# Recognition of a Bacteroidales nucleotidyltransferase domain by an antibody Fv

The starting design was an antibody Fv set against a largely helical face of a polymerase beta nucleotidyltransferase domain-containing protein from Bacteroidales. All structures and binding effects described here were computed, and none was measured.

Target: MVGNTSTRLGLTSRHQEIIDRIFSQYPHVEEAIVFGSRAKGNHKPGSDIDIAIKGSALTREDICSLAGAFEESLLPFFVDLLAYSSISNPELKAHIDRVGITIYKQ

Starting design: VH: EVQLVESGGGLVQPGRSLRLSCTASGFTFSRYWMDWVRQAPGKGLEWVAEIYDSSNGGHTEYAESVKGRFTISRDDSKSIVYLQMNSLRTEDTALYYCTRTNPGGPRTPYPNAMDVWGKGTTVTVSS VL: DIQMTQSPSSVSASVGDRVTITCRASQSISSSLNWYQQKPGKAPKLLIYKASNLASGVPSRFSGSGSGTDFTLTISSLQPEDFASYFCQQSHSFRLTFGGGTKVEME

The two are predicted to dock like this:
């Protein structure tokens, strides 16, 4: 767990354990960053969790496999994934850079 | 029964716009990535656009040939994916297929593959 | 974008023949390659996913192999219903690409 950030994000230690186990199976994932309403702290219970994934070798196949792995997991909310390097919207990148909260790092 | 039904094709002049719709049924639409693939008469398949199962912006991808002119979007409450086609060119003449991709995972059937296709809707761009 | 070079562009064959179709990627795509069959006037149908896995209902005379940049689709004994076009497609990169297709037609 990265500091006390899981509580701010509305995640239990069990949720964090699931997240860590999934990401650890994907060596191209260097860092996972929560953004959106959970990073701002204004999310509703059960809200989706928005995660930007960093990795210089990250591929669409990795994102697709991760999305499937999270969908098959016991997490009680949807995990929305995107590759940071494929974001073309500079305002979204700036948002993630400014308010994003790292939840996983190799 | 899993089905994808495209509509909105037609004959239009170059420079005009069309919006295609694809209505999905028989599966949990919100969990799938959706794609448009086109086929010009007598030619091969060309991927056009994809939209992920995320509701947050920045989760679309486009072929270089359509980027800036086409916009893919989805309405999960209606189980519809759209393709807004602006500034149409004669080179956009094709049969447009809607297809779905199951995001990958250890137990996912047909991970990362287009496993269901619609019958397509024809777009003809001609002066 | 990853270019997918498919060969041959067409092949004339008879029922019972062994048919081999190749697909080469311009860079490594690991095993993220799919094969589709398209009969005249019909939508494409998924045949093989992840380079070598047969989709449900696909006859065992179809097989796929390869990883990295070189991939092969083989029909061990061509049947009348196999006269169709075949397309490879990479799903490794964020922009998907298809090979140019191979038309398998009756000699």
């Amino acid at each position: 767990m990265v500091g006390n950030t899981s509580t701010r994000l509305g995640l239990t230690s069990r949720h964090q354990e699931i997240i860590d186990r999934i990401f650890s199976q994907y060596p191209h994932v260097e860092e996972a960053i929560v953004f959106g309403s959970r990073a701002k702290g204004n999310h509703k219970p059960g809200s989706d969790i928005d995660i930007a994934i960093k990795g210089s070798a990250l591929t669409r196949e990795d994102i697709c496999s991760l999305a499937g792995a999270f969908e098959e997991s016991l997490l009680p909310f949807f995990v929305d994934l995107l590759a940071y390097s494929s974001i073309s919207n500079p305002e979204l990148k700036a948002h993630i850079d400014r308010v994003g909260i790292t939840i996983y790092k190799q | 029964e899993v089905q994808l039904v495209e509509s909105g094709g037609g004959l239009v002049q170059p420079g005009r716009s069309l919006r295609l719709s694809c209505t999905a049924s028989g599966f949990t639409f919100s969990r799938y990535w959706m794609d448009w693939v086109r086929q010009a008469p007598g030619k091969g398949l060309e991927w056009v656009a994809e939209i992920y199962d995320s509701s947050n912006g920045g989760h679309t991808e486009y072929a270089e040939s359509v980027k800036g002119r086409f916009t893919i979007s989805r309405d999960d409450s209606k189980s519809i994916v759209y393709l807004q086609m602006n500034s149409l060119r004669t080179e956009d003449t094709a049969l447009y297929y809607c297809t779905r991709t199951n995001p990958g995972g250890p137990r996912t059937p047909y991970p990362n593959a287009m496993d269901v296709w619609g019958k397509g809707t024809t777009v003809t761009v001609s002066s | 974008d990853i270019q997918m070079t498919q060969s041959p562009s067409s092949v004339s064959a008879s029922v019972g023949d062994r048919v081999t179709i190749t697909c080469r990627a311009s860079q490594s795509i690991s095993s993220s390659l799919n094969w589709y069959q398209q009969k005249p006037g019909k939508a494409p149908k998924l045949l093989i996913y992840k380079a070598s896995n047969l989709a449900s209902g696909v006859p065992s005379r179809f097989s796929g192999s390869g990883s990295g940049t070189d991939f092969t689709l083989t029909i061990s004994s061509l049947q009348p219903e196999d006269f169709a076009s075949y397309f490879c497609q990479q799903s490794h990169s964020f922009r998907l690409t298809f090979g140019g297709g191979t038309k398998v037609e009756m000699e």

Numbering is sequential along each chain. Binder residues carry the prefix VH or VL, and unprefixed residues belong to the target.

The Fv closed around target R60, which formed a salt bridge with VH E50, hydrogen-bonded to VH N112 and the VL S91 backbone, and lay against VH W33, VL F94 and VL L96. Further along the helix, VH R31 paired with E71, and the third VH loop reached E72. Each variant was made from the working design, the best so far, and only improvements were carried forward.

## 1. VH N112E and VL S91H

Both original residues hydrogen-bonded to R60, and VH N112 also touched C64. When the changes were modeled, the complex was greatly destabilized. No reliable pose emerged, so crowding around R60 by the larger side chains remained a conjecture.

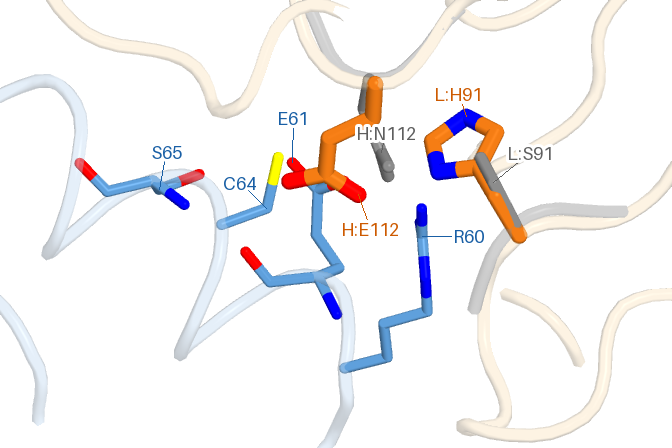
VH N112E and VL S91H overlaid on the earlier pose, with old side chains gray, new ones orange, and target R60, E61, C64 and S65 blue. Only one of the repeated predictions is pictured each time, with dashes for its possible hydrogen bonds; the description keeps to bonds found in a majority of the models.

## 2. VH S54K and VH D115P

VH S54 grazed D80, while VH D115 had no lasting contact. The prediction was for essentially unaltered binding. The lysine formed salt bridges with D48, D50 and D80, but the cost of stripping water from these charges may have offset their attraction.

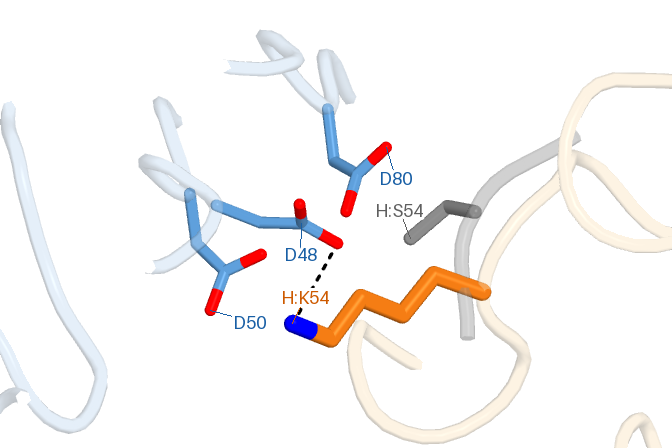
VH S54K beside target D48, D50 and D80.

## 3. VH P103M and VL S30R

VH P103 skimmed C64, A67 and G68, and VL S30 had no steady partner. Relative to the working design, predicted binding improved, and both changes were kept. The methionine settled on A67, while the arginine hydrogen-bonded to H28 and paired with D62. Either longer side chain could have helped by reaching underused surface.

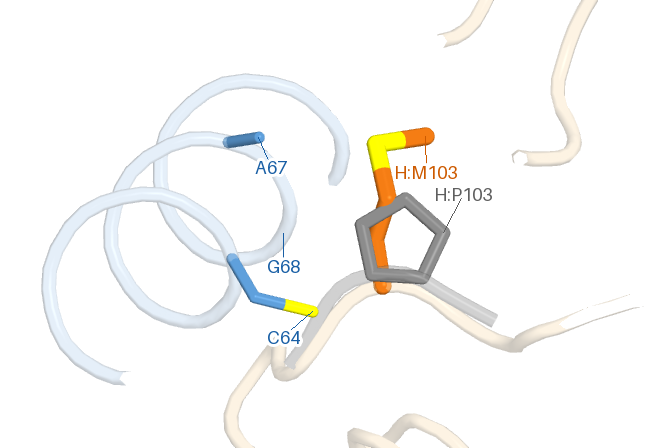
VH P103M beside target C64, A67 and G68.

## 4. VH R107H and VL R30N

VH R107 hydrogen-bonded to E72, and VL R30 engaged H28 and D62. Predicted affinity diminished. The histidine found no stable contact, and the asparagine exchanged both partners for a hydrogen bond to E61. Removing two long cations from an acidic surface was a plausible cause, though their shares were not separated.

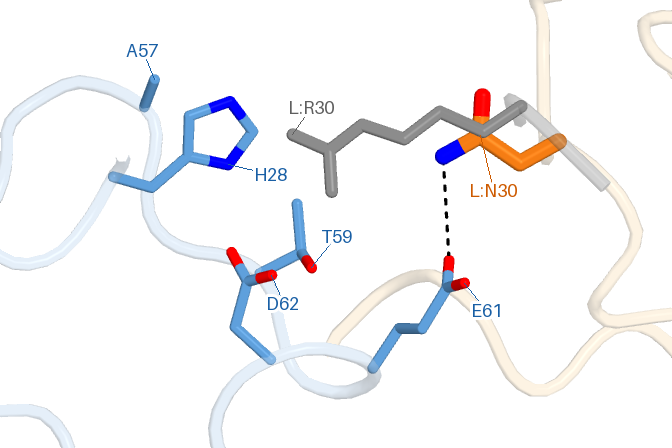
VL R30N beside target H28, E61 and D62.

## 5. VH D53Y and VH N112G

VH D53 sat near the like-charged D80, while VH N112 contacted R60 and C64. The modeled complex was stabilized, and this variant became the working design.

The tyrosine lay against A67, F78 and D80. The glycine bonded to R60 through its backbone, and neighboring VH P111 gained contact with C64 and S65. Relief of repulsion and a closer fit against the helix may both have contributed.

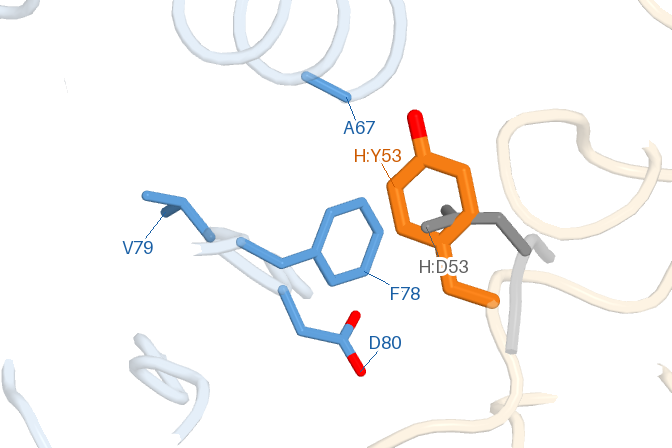
VH D53Y beside target A67, F78, V79 and D80.

## 6. VH R107F and VH T108S

Both original residues hydrogen-bonded to E72. Binding was predicted to stay about the same. Neither replacement held a steady contact, suggesting that these peripheral bonds were worth little more than bonds to water.

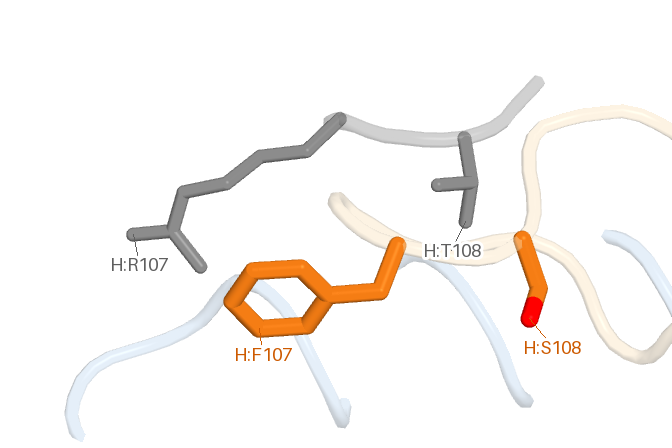
VH R107F and VH T108S, with the old binder overlaid on the new pose and no target residue near enough to draw.

## 7. VL F94D and VL L96W

VL F94 covered T59, R60, I63 and A83, and VL L96 flanked R60. Against the working design, predicted binding deteriorated sharply. The variant could not be placed with confidence. Putting a charge on a partly nonpolar patch, or forcing an indole beside R60, might have disrupted the fit.

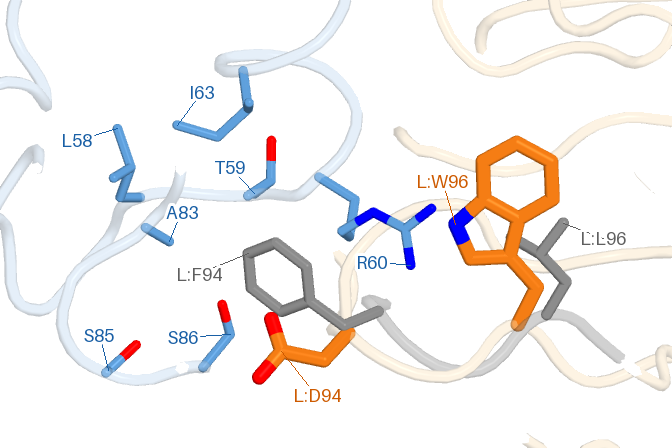
VL F94D and VL L96W with target T59, R60, I63 and A83.

## 8. VH G105T and VL S93N

VH G105 brushed S65, G68, A69 and E72, and VL S93 only just reached R60. Predicted affinity was roughly retained. The threonine grazed E72 and the asparagine grazed R60, so both probably remained too marginal to matter.

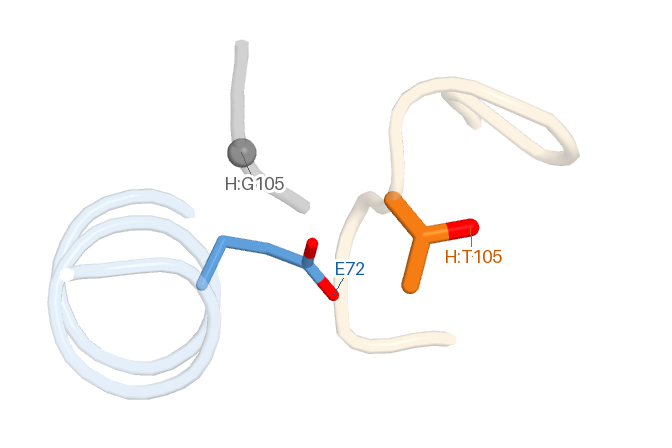
VH G105T near target E72, with the old binder overlaid on the new pose.

## 9. VH H59Y and VL S32Y

VH H59 rested on S86, and VL S32 hydrogen-bonded to E61. Modeling the two tyrosines strongly destabilized the complex. VH Y59 still met S86, while VL Y32 lay on T59 and E61 and bonded to D62 instead. The added contacts may have been a poor substitute for the compact serine bond, although the VH change could also have contributed.

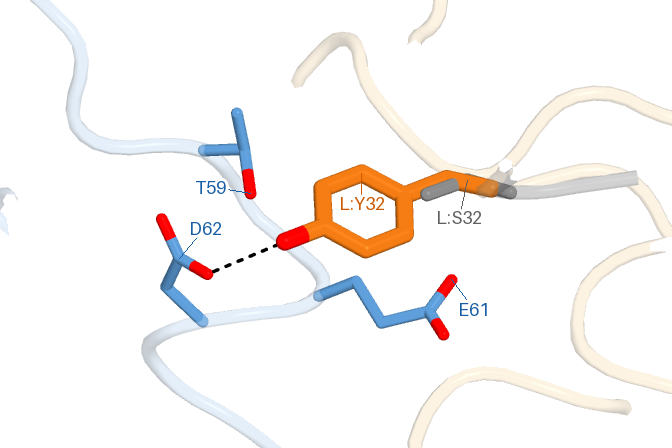
VL S32Y beside target T59, E61 and D62.

## 10. VH S30N and VH E50D

VH S30 had no regular contact, whereas VH E50 paired with R60. The prediction was for reduced binding. The asparagine stayed unengaged, the aspartate kept the salt bridge, and VH D35 added another to R60. The contacts did not explain the loss, though the shorter acid may have held R60 in poorer geometry.

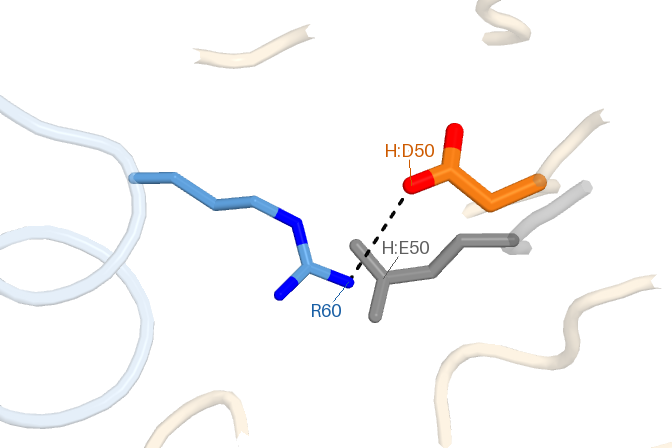
VH E50D beside target R60.

## 11. VH P111T and VL F94Y

VH P111 lay against E61, C64 and S65, and VL F94 against T59, R60, I63 and A83. Relative to the working design, predicted binding persisted almost unchanged. The threonine lost contact, but VH Y110 took up S65, and VL Y94 traded I63 for S86. A similar ring and a compensating neighbor apparently preserved the fit.

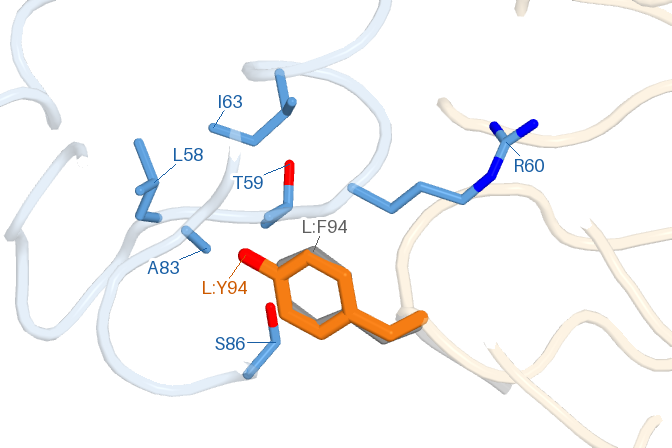
VL F94Y beside target T59, R60, I63, A83 and S86.

## 12. VH Y53R and VL L96V

VH Y53 touched A67, F78 and D80, and VL L96 bordered R60. Predicted affinity improved over the working design, and both changes were carried forward.

The arginine kept contact with F78, formed a salt bridge with E71 and hydrogen-bonded to the A67 backbone. Nearby, VH S54 gained a bond to D80. Arginine probably suited this mixed site by offering both packing surface and positive charge, although the valine, still against R60, may have shared the credit.

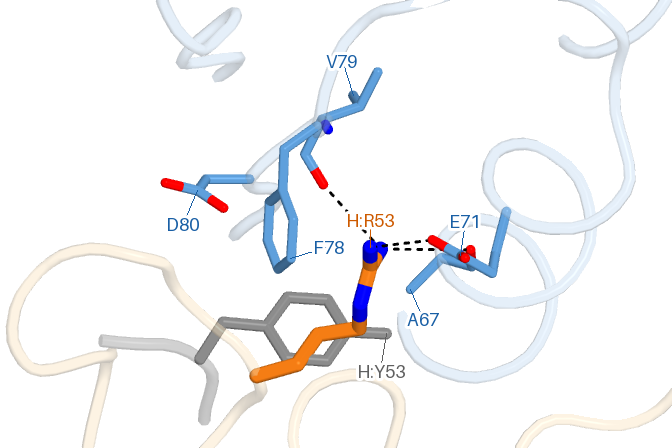
VH Y53R beside target A67, E71, F78 and D80.

## 13. VH N102M and VL F94N

VH N102 scarcely reached C64, while VL F94 covered T59, R60, I63 and A83. In the model, the complex was severely destabilized. The methionine remained marginal, and VL N94 merely brushed R60 and S86. Loss of the aromatic packing was the likelier cause.

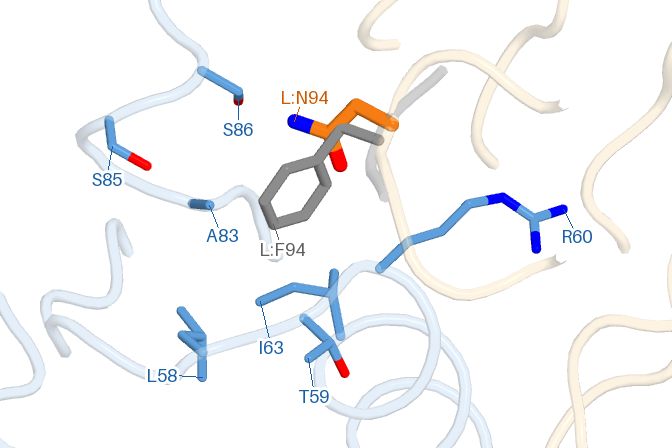
VL F94N beside target T59, R60, I63, A83 and S86.

## 14. VH S54D and VL F94W

VH S54 hydrogen-bonded to D80, and VL F94 occupied the patch around I63. The prediction was for much weaker binding. The aspartate lost the D80 bond, and VH S55 lost its bond to D48. The tryptophan kept the ring's contacts and added L58. Repulsion from the target's acids offered one explanation, and strain from the larger ring another.

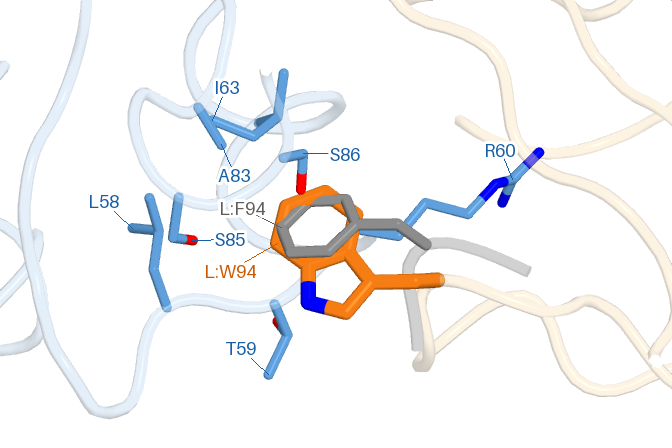
VL F94W beside target L58, T59, R60, I63 and A83.

## 15. VH S54M and VL R30Q

VH S54 bonded to D80, while VL R30 lay on H28 and bonded to the A57 backbone. Compared with the working design, predicted binding deteriorated greatly. Both replacements made only glancing contact, and the bond from VH S55 to D48 disappeared. Polar attachments had probably loosened at two edges of the interface at once.

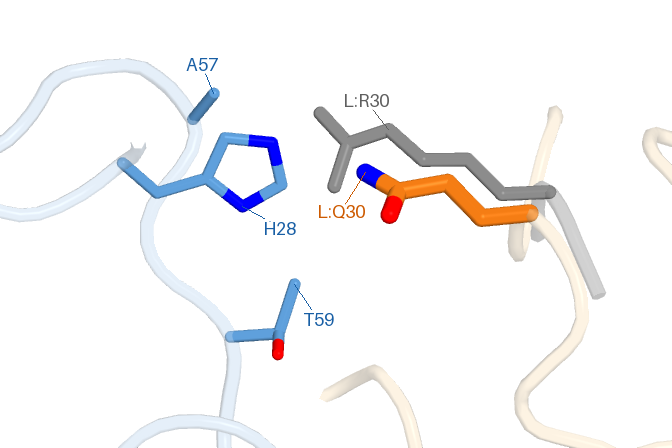
VL R30Q beside target H28, A57 and T59.

## 16. VL S32H and VL V96K

VL S32 hydrogen-bonded to E61, and VL V96 rested against R60. Predicted affinity fell steeply. The histidine touched T59 and E61 without that bond, and the lysine placed a positive charge beside R60. Repulsion at the center and extra bulk near E61 were both plausible penalties.

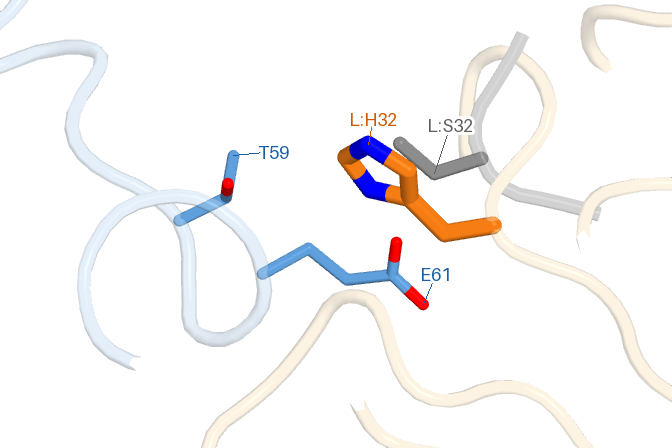
VL S32H beside target T59 and E61.

## 17. VH E50D and VL S32K

VH E50 paired with R60, and VL S32 bonded to E61. When these changes were modeled, the complex was greatly destabilized. Both replacements formed salt bridges with those same partners, so the contacts gave no clear explanation. The milder loss with VH E50D in variant 10 hinted that the lysine added a cost, though the backgrounds differed.

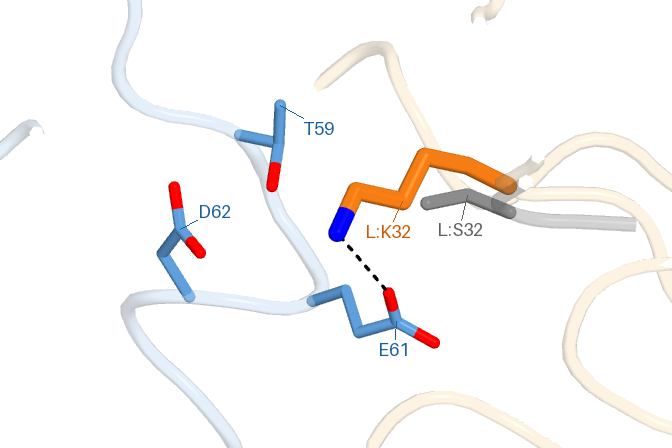
VL S32K beside target T59, E61 and D62.

## The resulting design and the target's preferences

Variant 12 was the best overall, with a confidently modeled interface and far better predicted binding than the start. Its net changes were VH D53R, VH P103M, VH N112G, VL S30R and VL L96V.

Final design: VH: EVQLVESGGGLVQPGRSLRLSCTASGFTFSRYWMDWVRQAPGKGLEWVAEIYRSSNGGHTEYAESVKGRFTISRDDSKSIVYLQMNSLRTEDTALYYCTRTNMGGPRTPYPGAMDVWGKGTTVTVSS VL: DIQMTQSPSSVSASVGDRVTITCRASQSIRSSLNWYQQKPGKAPKLLIYKASNLASGVPSRFSGSGSGTDFTLTISSLQPEDFASYFCQQSHSFRVTFGGGTKVEME

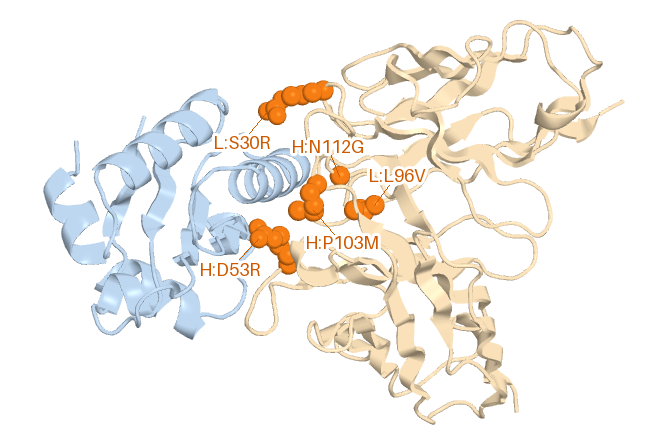
The final complex, with the target pale blue, the binder pale orange and side chains differing from the start as orange spheres.

The predictions favored a close enclosure of target R60, with glutamate at VH 50, a modest aliphatic residue at VL 96, and phenylalanine or tyrosine at VL 94. VH W33 and VL H92 also lined this site but were never varied. Along the helix, the favored design placed methionine at VH 103 and glycine at VH 112. Around this core, it used arginines at VH 53 and VL 30 to combine packing with polar bonds, and small serines at VH 54 and VL 32 to meet D80 and E61.

Because changes came in pairs, each preference remained an inference. The predictions argued against bulk or positive charge beside R60, a shorter acid at VH 50, small polar residues at VL 94, large ones at VL 32, and acids facing D80. Extra salt bridges alone did not assure better predicted binding.